Researcher: The target is acylphosphatase from Bacillales.

Target sequence: MIHQHLVVHGKVQGVGFRAYTARQAANLNIRGWVRNHPEGTVEINAAGSAEAMEAFVRAVKKGPPGSRVDLVEITSLDVPLTDQTFTIRR

Starting binder: MKYSKEEAIKLFDEFLKNGPEALSVETKQELFKAAIENGLYEEYSKALKKDERFEGALDIFEDLKEQ

This is the structural model for those sequences.
């Protein structure tokens, strides 16, 4: 199980990014959450198998139609993620 | 604000008739911002929820409401 924190930069708010991310997570059995950060980024906390996380990160880098993803900062975390599902945080 | 309340209502109603791909993302953003600013979010979010074809448009609408 891989646990990663992602910060997504670009034209990523106001384009449906959080719902897109939640659908990708559901399809890949990723647990965690996504939120819009006040500074204009999208912040993701996610955990899943190594293969699922790799696919998830690829989907995040692509983004939904109308987005432009300029950079995804990724930090791997050692602690287990306790979330049982993937949620959109407000 | 790009659209008056009356323009936003007309355009949103036409959007619902014509389908989710009738407007660019940019035009959807402007329309949705105007709808929110004019107090139309609750009515039109319900309308979008009734039709799965508008899932992407609803995503954008909800995202903008939180800004």

Modeller: Every structure and outcome here is predicted by computation rather than measured.

Researcher: Binder Asp63 hydrogen-bonds to the target's Gly14, Val15 and Gly16 backbone and to Asn36, and pairs with its Arg18. How does D63L alter the interaction?

Modeller: It is predicted to be weaker than in the starting design. No reliable pose emerges, probably because leucine's side chain cannot accept those hydrogen bonds.

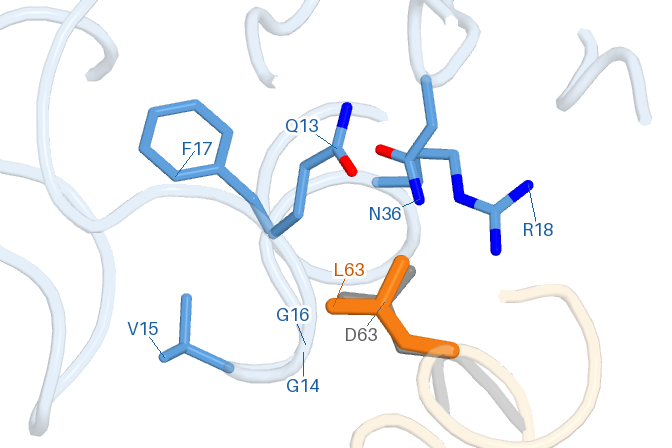
D63L overlaid on the earlier pose, with the old side chain gray, the new one orange and target residues, including Gly14 and Asn36, blue. Each close-up shows one of several predicted models, with close polar atoms joined by dashes; the description keeps to bonds found in a majority of the models.

Researcher: Binder Glu26 and Glu55 form salt bridges with target Lys11 and Arg23, respectively. Is E26S with E55N a gain-of-binding design?

Modeller: No, it loses predicted binding, and its placement becomes uncertain. Removing the charge pairs may be why, though neither replacement is isolated.

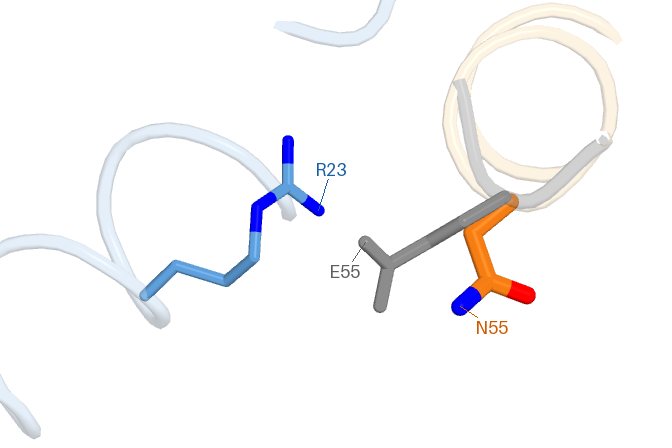
E55N overlaid on the earlier pose beside target Arg23.

Researcher: Binder Val25 rests against target Gly66, while binder Asp63 holds the target's Gly14 loop. Should I worry about V25Q with D63V?

Modeller: Yes, binding is predicted to worsen, with no clear docking arrangement. Losing aspartate's hydrogen bonds could suffice, but V25Q may contribute.

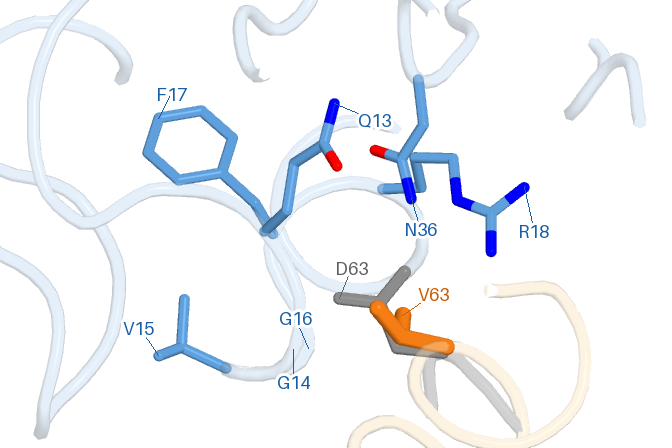
D63V overlaid on the earlier pose near target Gly14, Arg18 and Asn36.

Researcher: Binder Asp59 touches target Gly16 and Ala19 and pairs with Arg23. Is D59Q expected to increase affinity?

Modeller: No, a decrease is expected. Glutamine's contacts are uncertain; this arginine-flanked site may prefer a short, negative side chain.

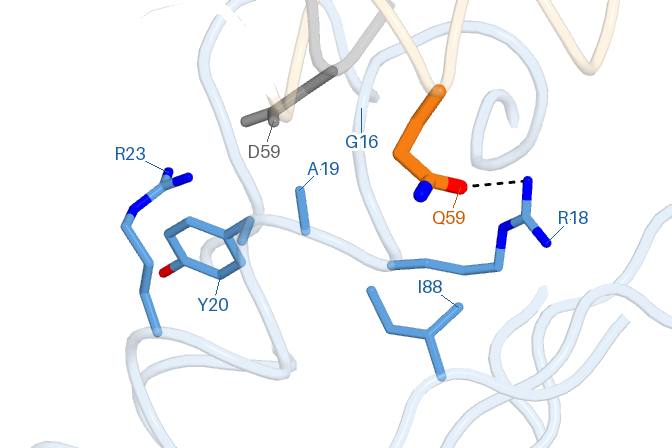
D59Q near target Gly16, Ala19 and Arg23.

Researcher: Binder Gly56, in the fourth helix, has no lasting target contact. What does G56M do to the interaction?

Modeller: It is predicted to be greatly enhanced, making this the best design so far. Methionine brushes target Val15, Gly16, Ala19, Tyr20, Pro64 and Pro65. Binder Asp59 gains a hydrogen bond to target Ala19's backbone and binder Ile60 meets target Gly14, although binder Asp63 loses its bridge to target Arg18. Methionine may fill a nonpolar gap and steady the helix. G56M carries forward.

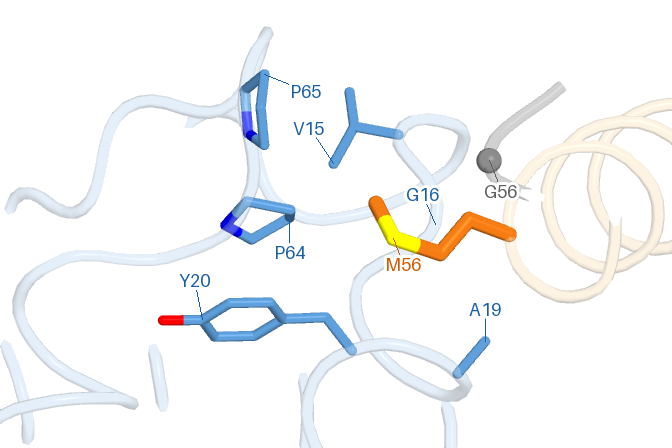
G56M among target Val15, Ala19, Tyr20 and Pro64.

Researcher: Binder Glu55 still pairs with target Arg23. Should E55K count as a gain?

Modeller: No, modelled binding falls below the best design so far. Lysine loses the salt bridge and only grazes target Ala19; the arginine probably repels it.

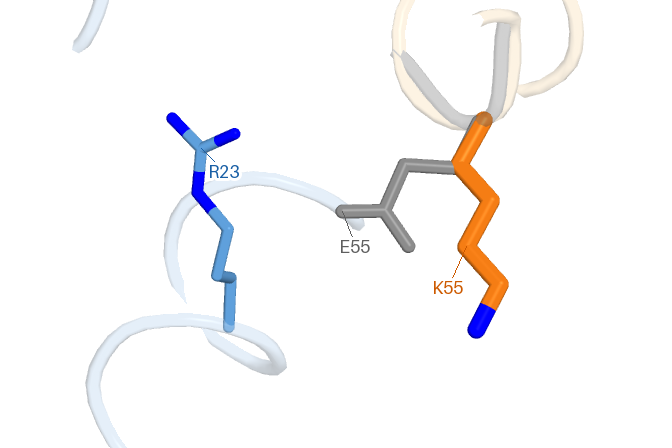
E55K beside target Arg23.

Researcher: Binder Asp59 now lies against target Gly16, Arg18 and Ala19, hydrogen-bonding to the backbone of the latter two and pairing with Arg18. Might D59L wreck binding?

Modeller: Yes, predicted binding worsens sharply, and no dependable pose remains. Leucine has a similar branched shape, so the missing carboxylate is the likely cause.

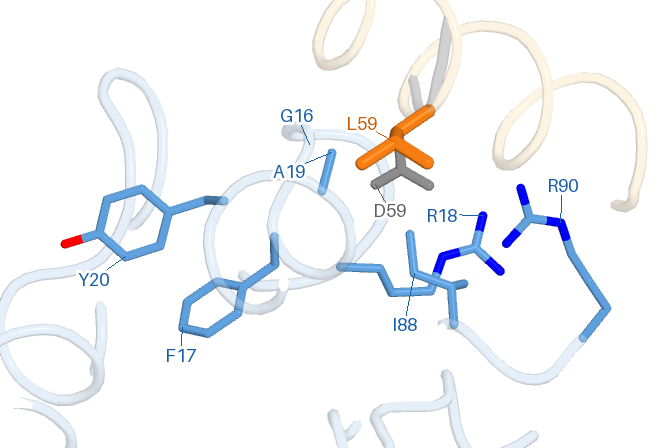
D59L overlaid on the earlier pose near target Gly16, Arg18 and Ala19.

Researcher: Binder Gln29, in the second helix, hydrogen-bonds to target Gly14's backbone. Should Q29R raise affinity?

Modeller: No, it is expected to lower it. Arginine keeps that bond, so the contacts don't explain the decline.

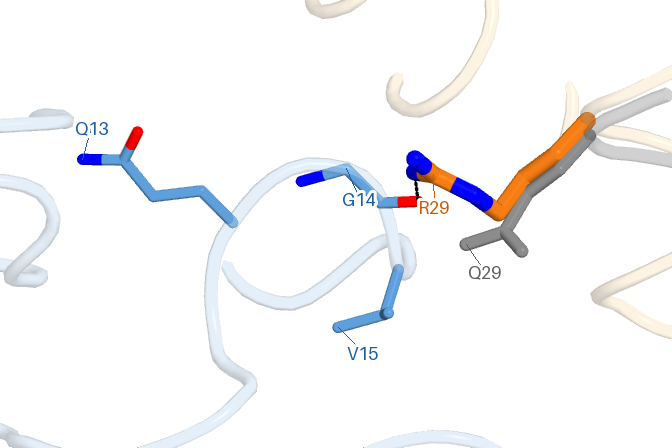
Q29R beside target Gln13, Gly14 and Val15.

Researcher: Binder Asp63 now touches target Gln13 and Gly14, hydrogen-bonding to Gly14's backbone and Asn36. How does D63R change the interaction?

Modeller: It is greatly diminished in the prediction, with no settled pose. A long, positive side chain probably suits neither these hydrogen bonds nor nearby target Arg18.

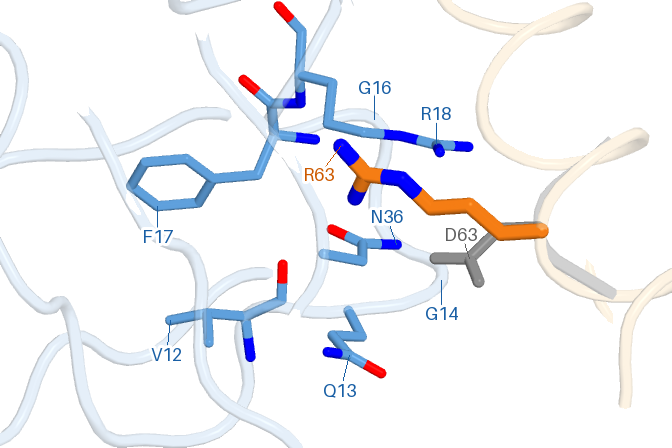
D63R overlaid on the earlier pose near target Gly14, Arg18 and Asn36.

Researcher: Binder Ile60 sits against target Gly14 and Val15. Does I60K gain binding?

Modeller: No, it loses much of its predicted binding and cannot be placed reliably. Lysine probably brings a charge where nonpolar packing is needed.

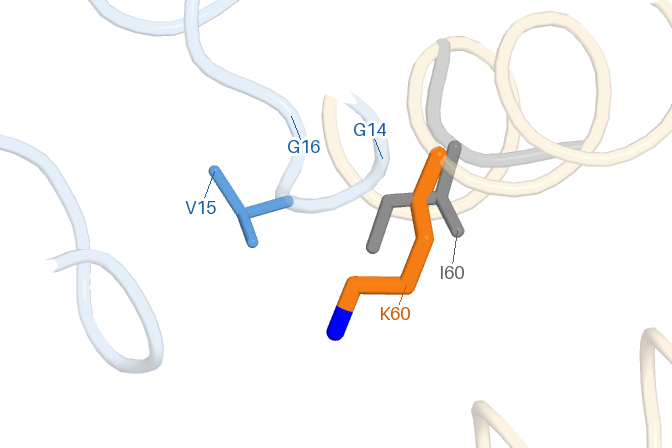
I60K beside target Gly14, Val15 and Gly16.

Researcher: Binder Glu62 pairs with target Arg90, and binder Glu66 with target Arg18. Is E62R with E66M cause for concern?

Modeller: Yes, binding is predicted to be far worse, and the pose is unclear. Both acids disappear, and binder Arg62 may repel the target's arginines, but the two effects cannot be separated.

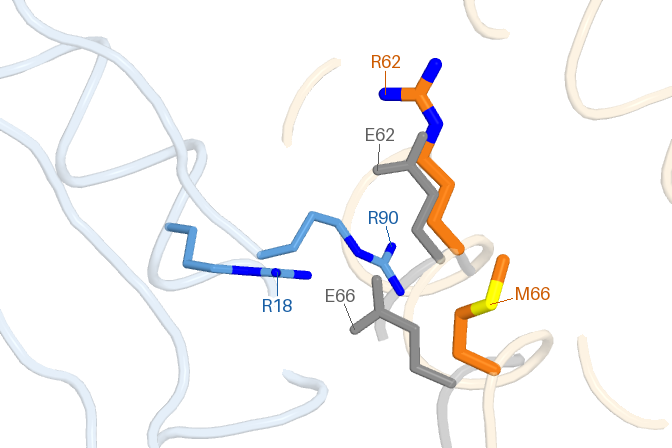
E62R and E66M near target Arg18 and Arg90.

Researcher: Binder Glu55 pairs with target Arg23, and binder Met56 skims the patch around target Ala19. Is E55S with M56Y expected to increase affinity?

Modeller: No, a decrease is expected. Serine hydrogen-bonds to target Arg23, and tyrosine lies against target Ala19, Tyr20 and Arg23. These contacts may not repay the lost salt bridge, or the ring may fit less well.

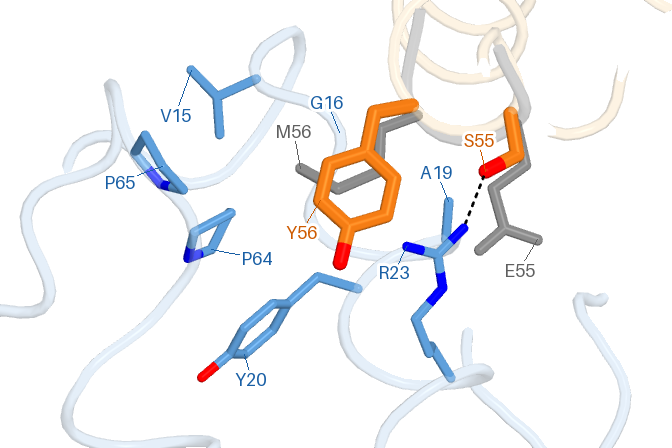
E55S and M56Y near target Ala19, Tyr20 and Arg23.

Researcher: How does E55D, shortening the binder acid that pairs with target Arg23, alter the interaction?

Modeller: It is predicted to be enhanced. Aspartate keeps the bridge and adds packing against target Ala19, while binder Glu66 gains a bridge to target Arg90. The shorter acid probably fits more snugly. E55D joins G56M in the best design so far.

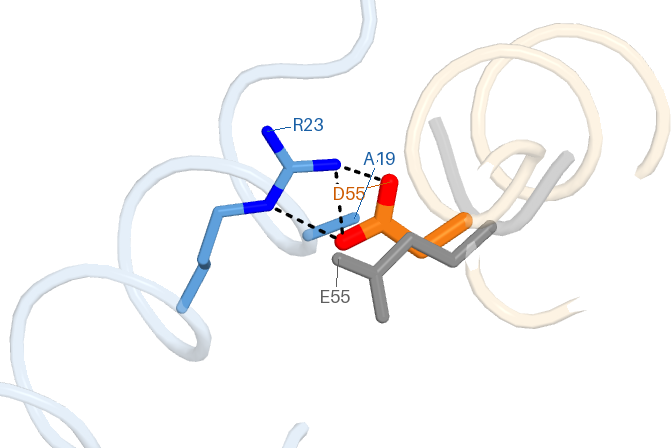
E55D beside target Ala19 and Arg23.

Researcher: Binder Val25 now contacts target Val15 and Gly66, and binder Met56 rests on target Gly16, Ala19 and Tyr20. Is V25N with M56L a gain?

Modeller: No, a large loss of binding is predicted, without a trustworthy pose. Asparagine may pack poorly, or leucine may lack methionine's reach; either could be responsible.

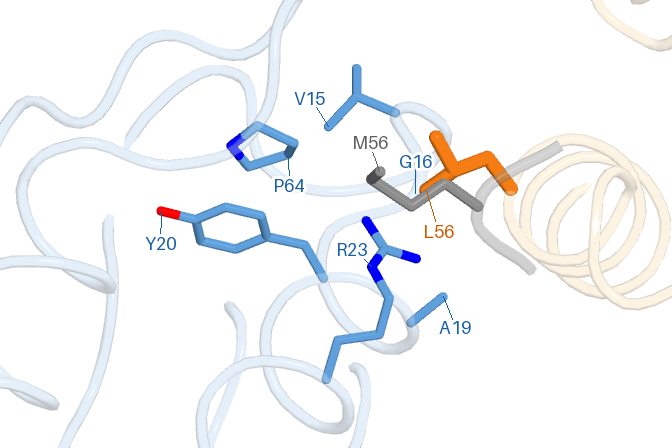
M56L near target Gly16, Ala19 and Tyr20.

Researcher: Should I worry about M56Q alone, given that methionine covers target Gly16, Ala19 and Tyr20?

Modeller: Yes, predicted binding drops steeply. Glutamine touches target Gly16 and hydrogen-bonds to Val15's backbone, but leaves Ala19 and Tyr20. Binder Asp55 also loses its packing against target Ala19. Nonpolar coverage seems worth more here than an extra hydrogen bond.

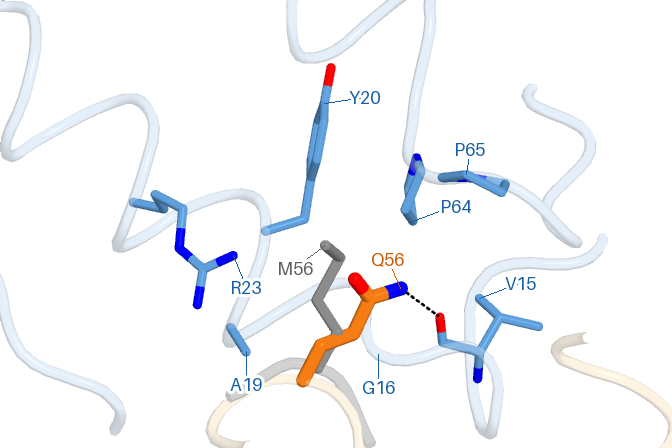
M56Q near target Val15, Gly16, Ala19 and Tyr20.

Researcher: Binder Glu66 lies against target Arg90 and forms a salt bridge with it. Would E66Y increase affinity?

Modeller: No, essentially no change is expected. Tyrosine makes no persistent contact, suggesting that this bridge is dispensable. The best design so far keeps Glu66.

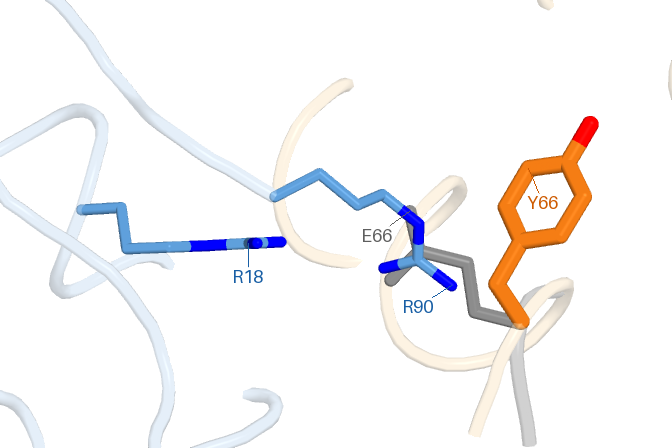
E66Y near target Arg18 and Arg90.

Researcher: Binder Val25 touches target Val15 and Gly66, while Glu52, in a binder loop, grazes target Arg23. How does V25E with E52D affect the interaction?

Modeller: It is predicted to be much weaker. Binder Glu25 meets target Pro65 instead, and binder Asp52 has no stable contact. The bridges from binder Glu26 and Glu66 to target Lys11 and Arg90 also vanish. A long, charged residue may suit position 25 poorly, though E52D could share the blame.

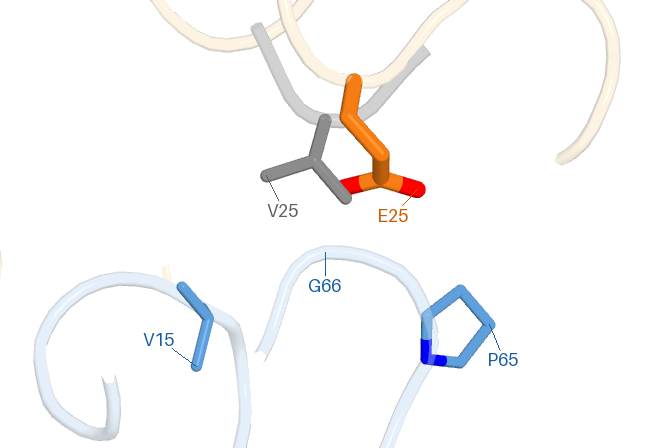
V25E near target Val15, Pro65 and Gly66.

Researcher: Binder Phe15, in the first helix, makes no sustained target contact, while binder Val25 meets target Val15 and Gly66. Is F15M with V25T a gain-of-binding design?

Modeller: Yes, it gains predicted binding, and both replacements enter the best design so far. Threonine keeps valine's packing and adds a hydrogen bond to target Pro65's backbone, although binder Glu26 loses its bridge to target Lys11. A hydroxyl on a valine-like shape plausibly helps. Binder Met15 makes no lasting contact, but could contribute indirectly.

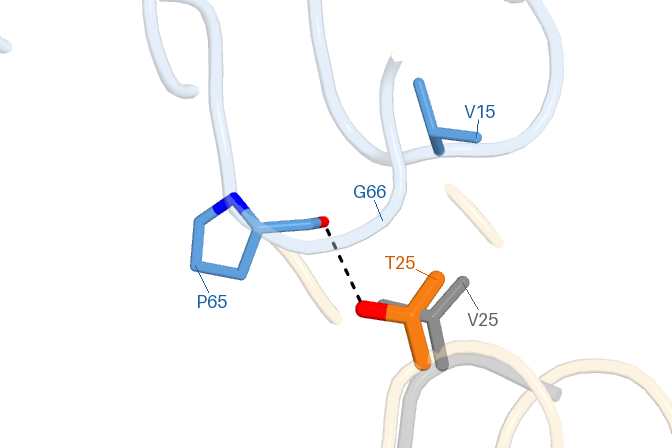
V25T near target Val15, Pro65 and Gly66.

Researcher: Binder Asp55 contacts target Ala19 and Arg23, and binder Asp63 hydrogen-bonds to target Gly14 and Asn36. Could D55E with D63K wreck binding?

Modeller: Yes, binding is predicted to worsen greatly, leaving no convincing pose. Lysine probably disrupts aspartate's hydrogen bonds, and D55E reverses an earlier gain; their shares are unknown.

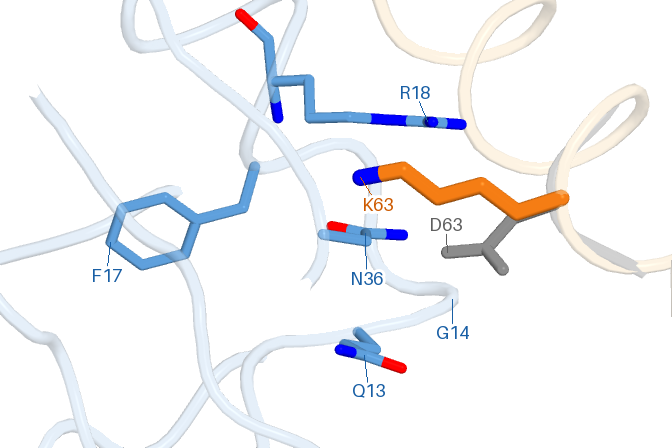
D63K overlaid on the earlier pose near target Gly14, Arg18 and Asn36.

Researcher: Which design is best overall?

Modeller: The one carrying F15M, V25T, E55D and G56M. Its interface is confidently modelled, and its predicted binding is far better than the starting binder's.

Final sequence: MKYSKEEAIKLFDEMLKNGPEALSTETKQELFKAAIENGLYEEYSKALKKDERFDMALDIFEDLKEQ

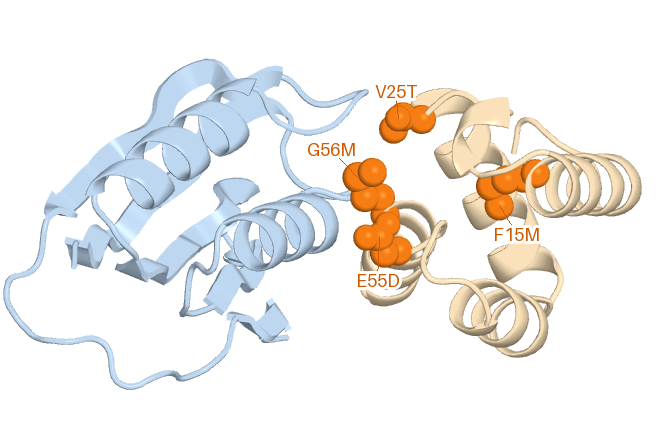
The final complex, with the target pale blue, the binder pale orange and side chains that differ from the start as orange spheres.

Researcher: What does this target want from a binder?

Modeller: The predictions favor short acids along the binder's fourth helix: Asp63 for target Gly14's backbone and Asn36, Asp59 for target Arg18 and the adjoining backbone, and Asp55 for target Arg23. Binder Glu62 pairs with target Arg90, though its own contribution is untested, while position 66 tolerates tyrosine.

Between the acids, they favor nonpolar packing, with binder Met56 on target Ala19 and Tyr20, and binder Ile60 on target Gly14 and Val15. On the binder's second helix, they favor Gln29 for target Gly14's backbone and probably a compact, branched residue like Thr25 beside target Pro65 and Gly66.

They disfavor positive charges at binder positions 29, 55, 60 and 63, giving up the aspartates at 59 or 63, and trading methionine's packing at 56 for a polar contact.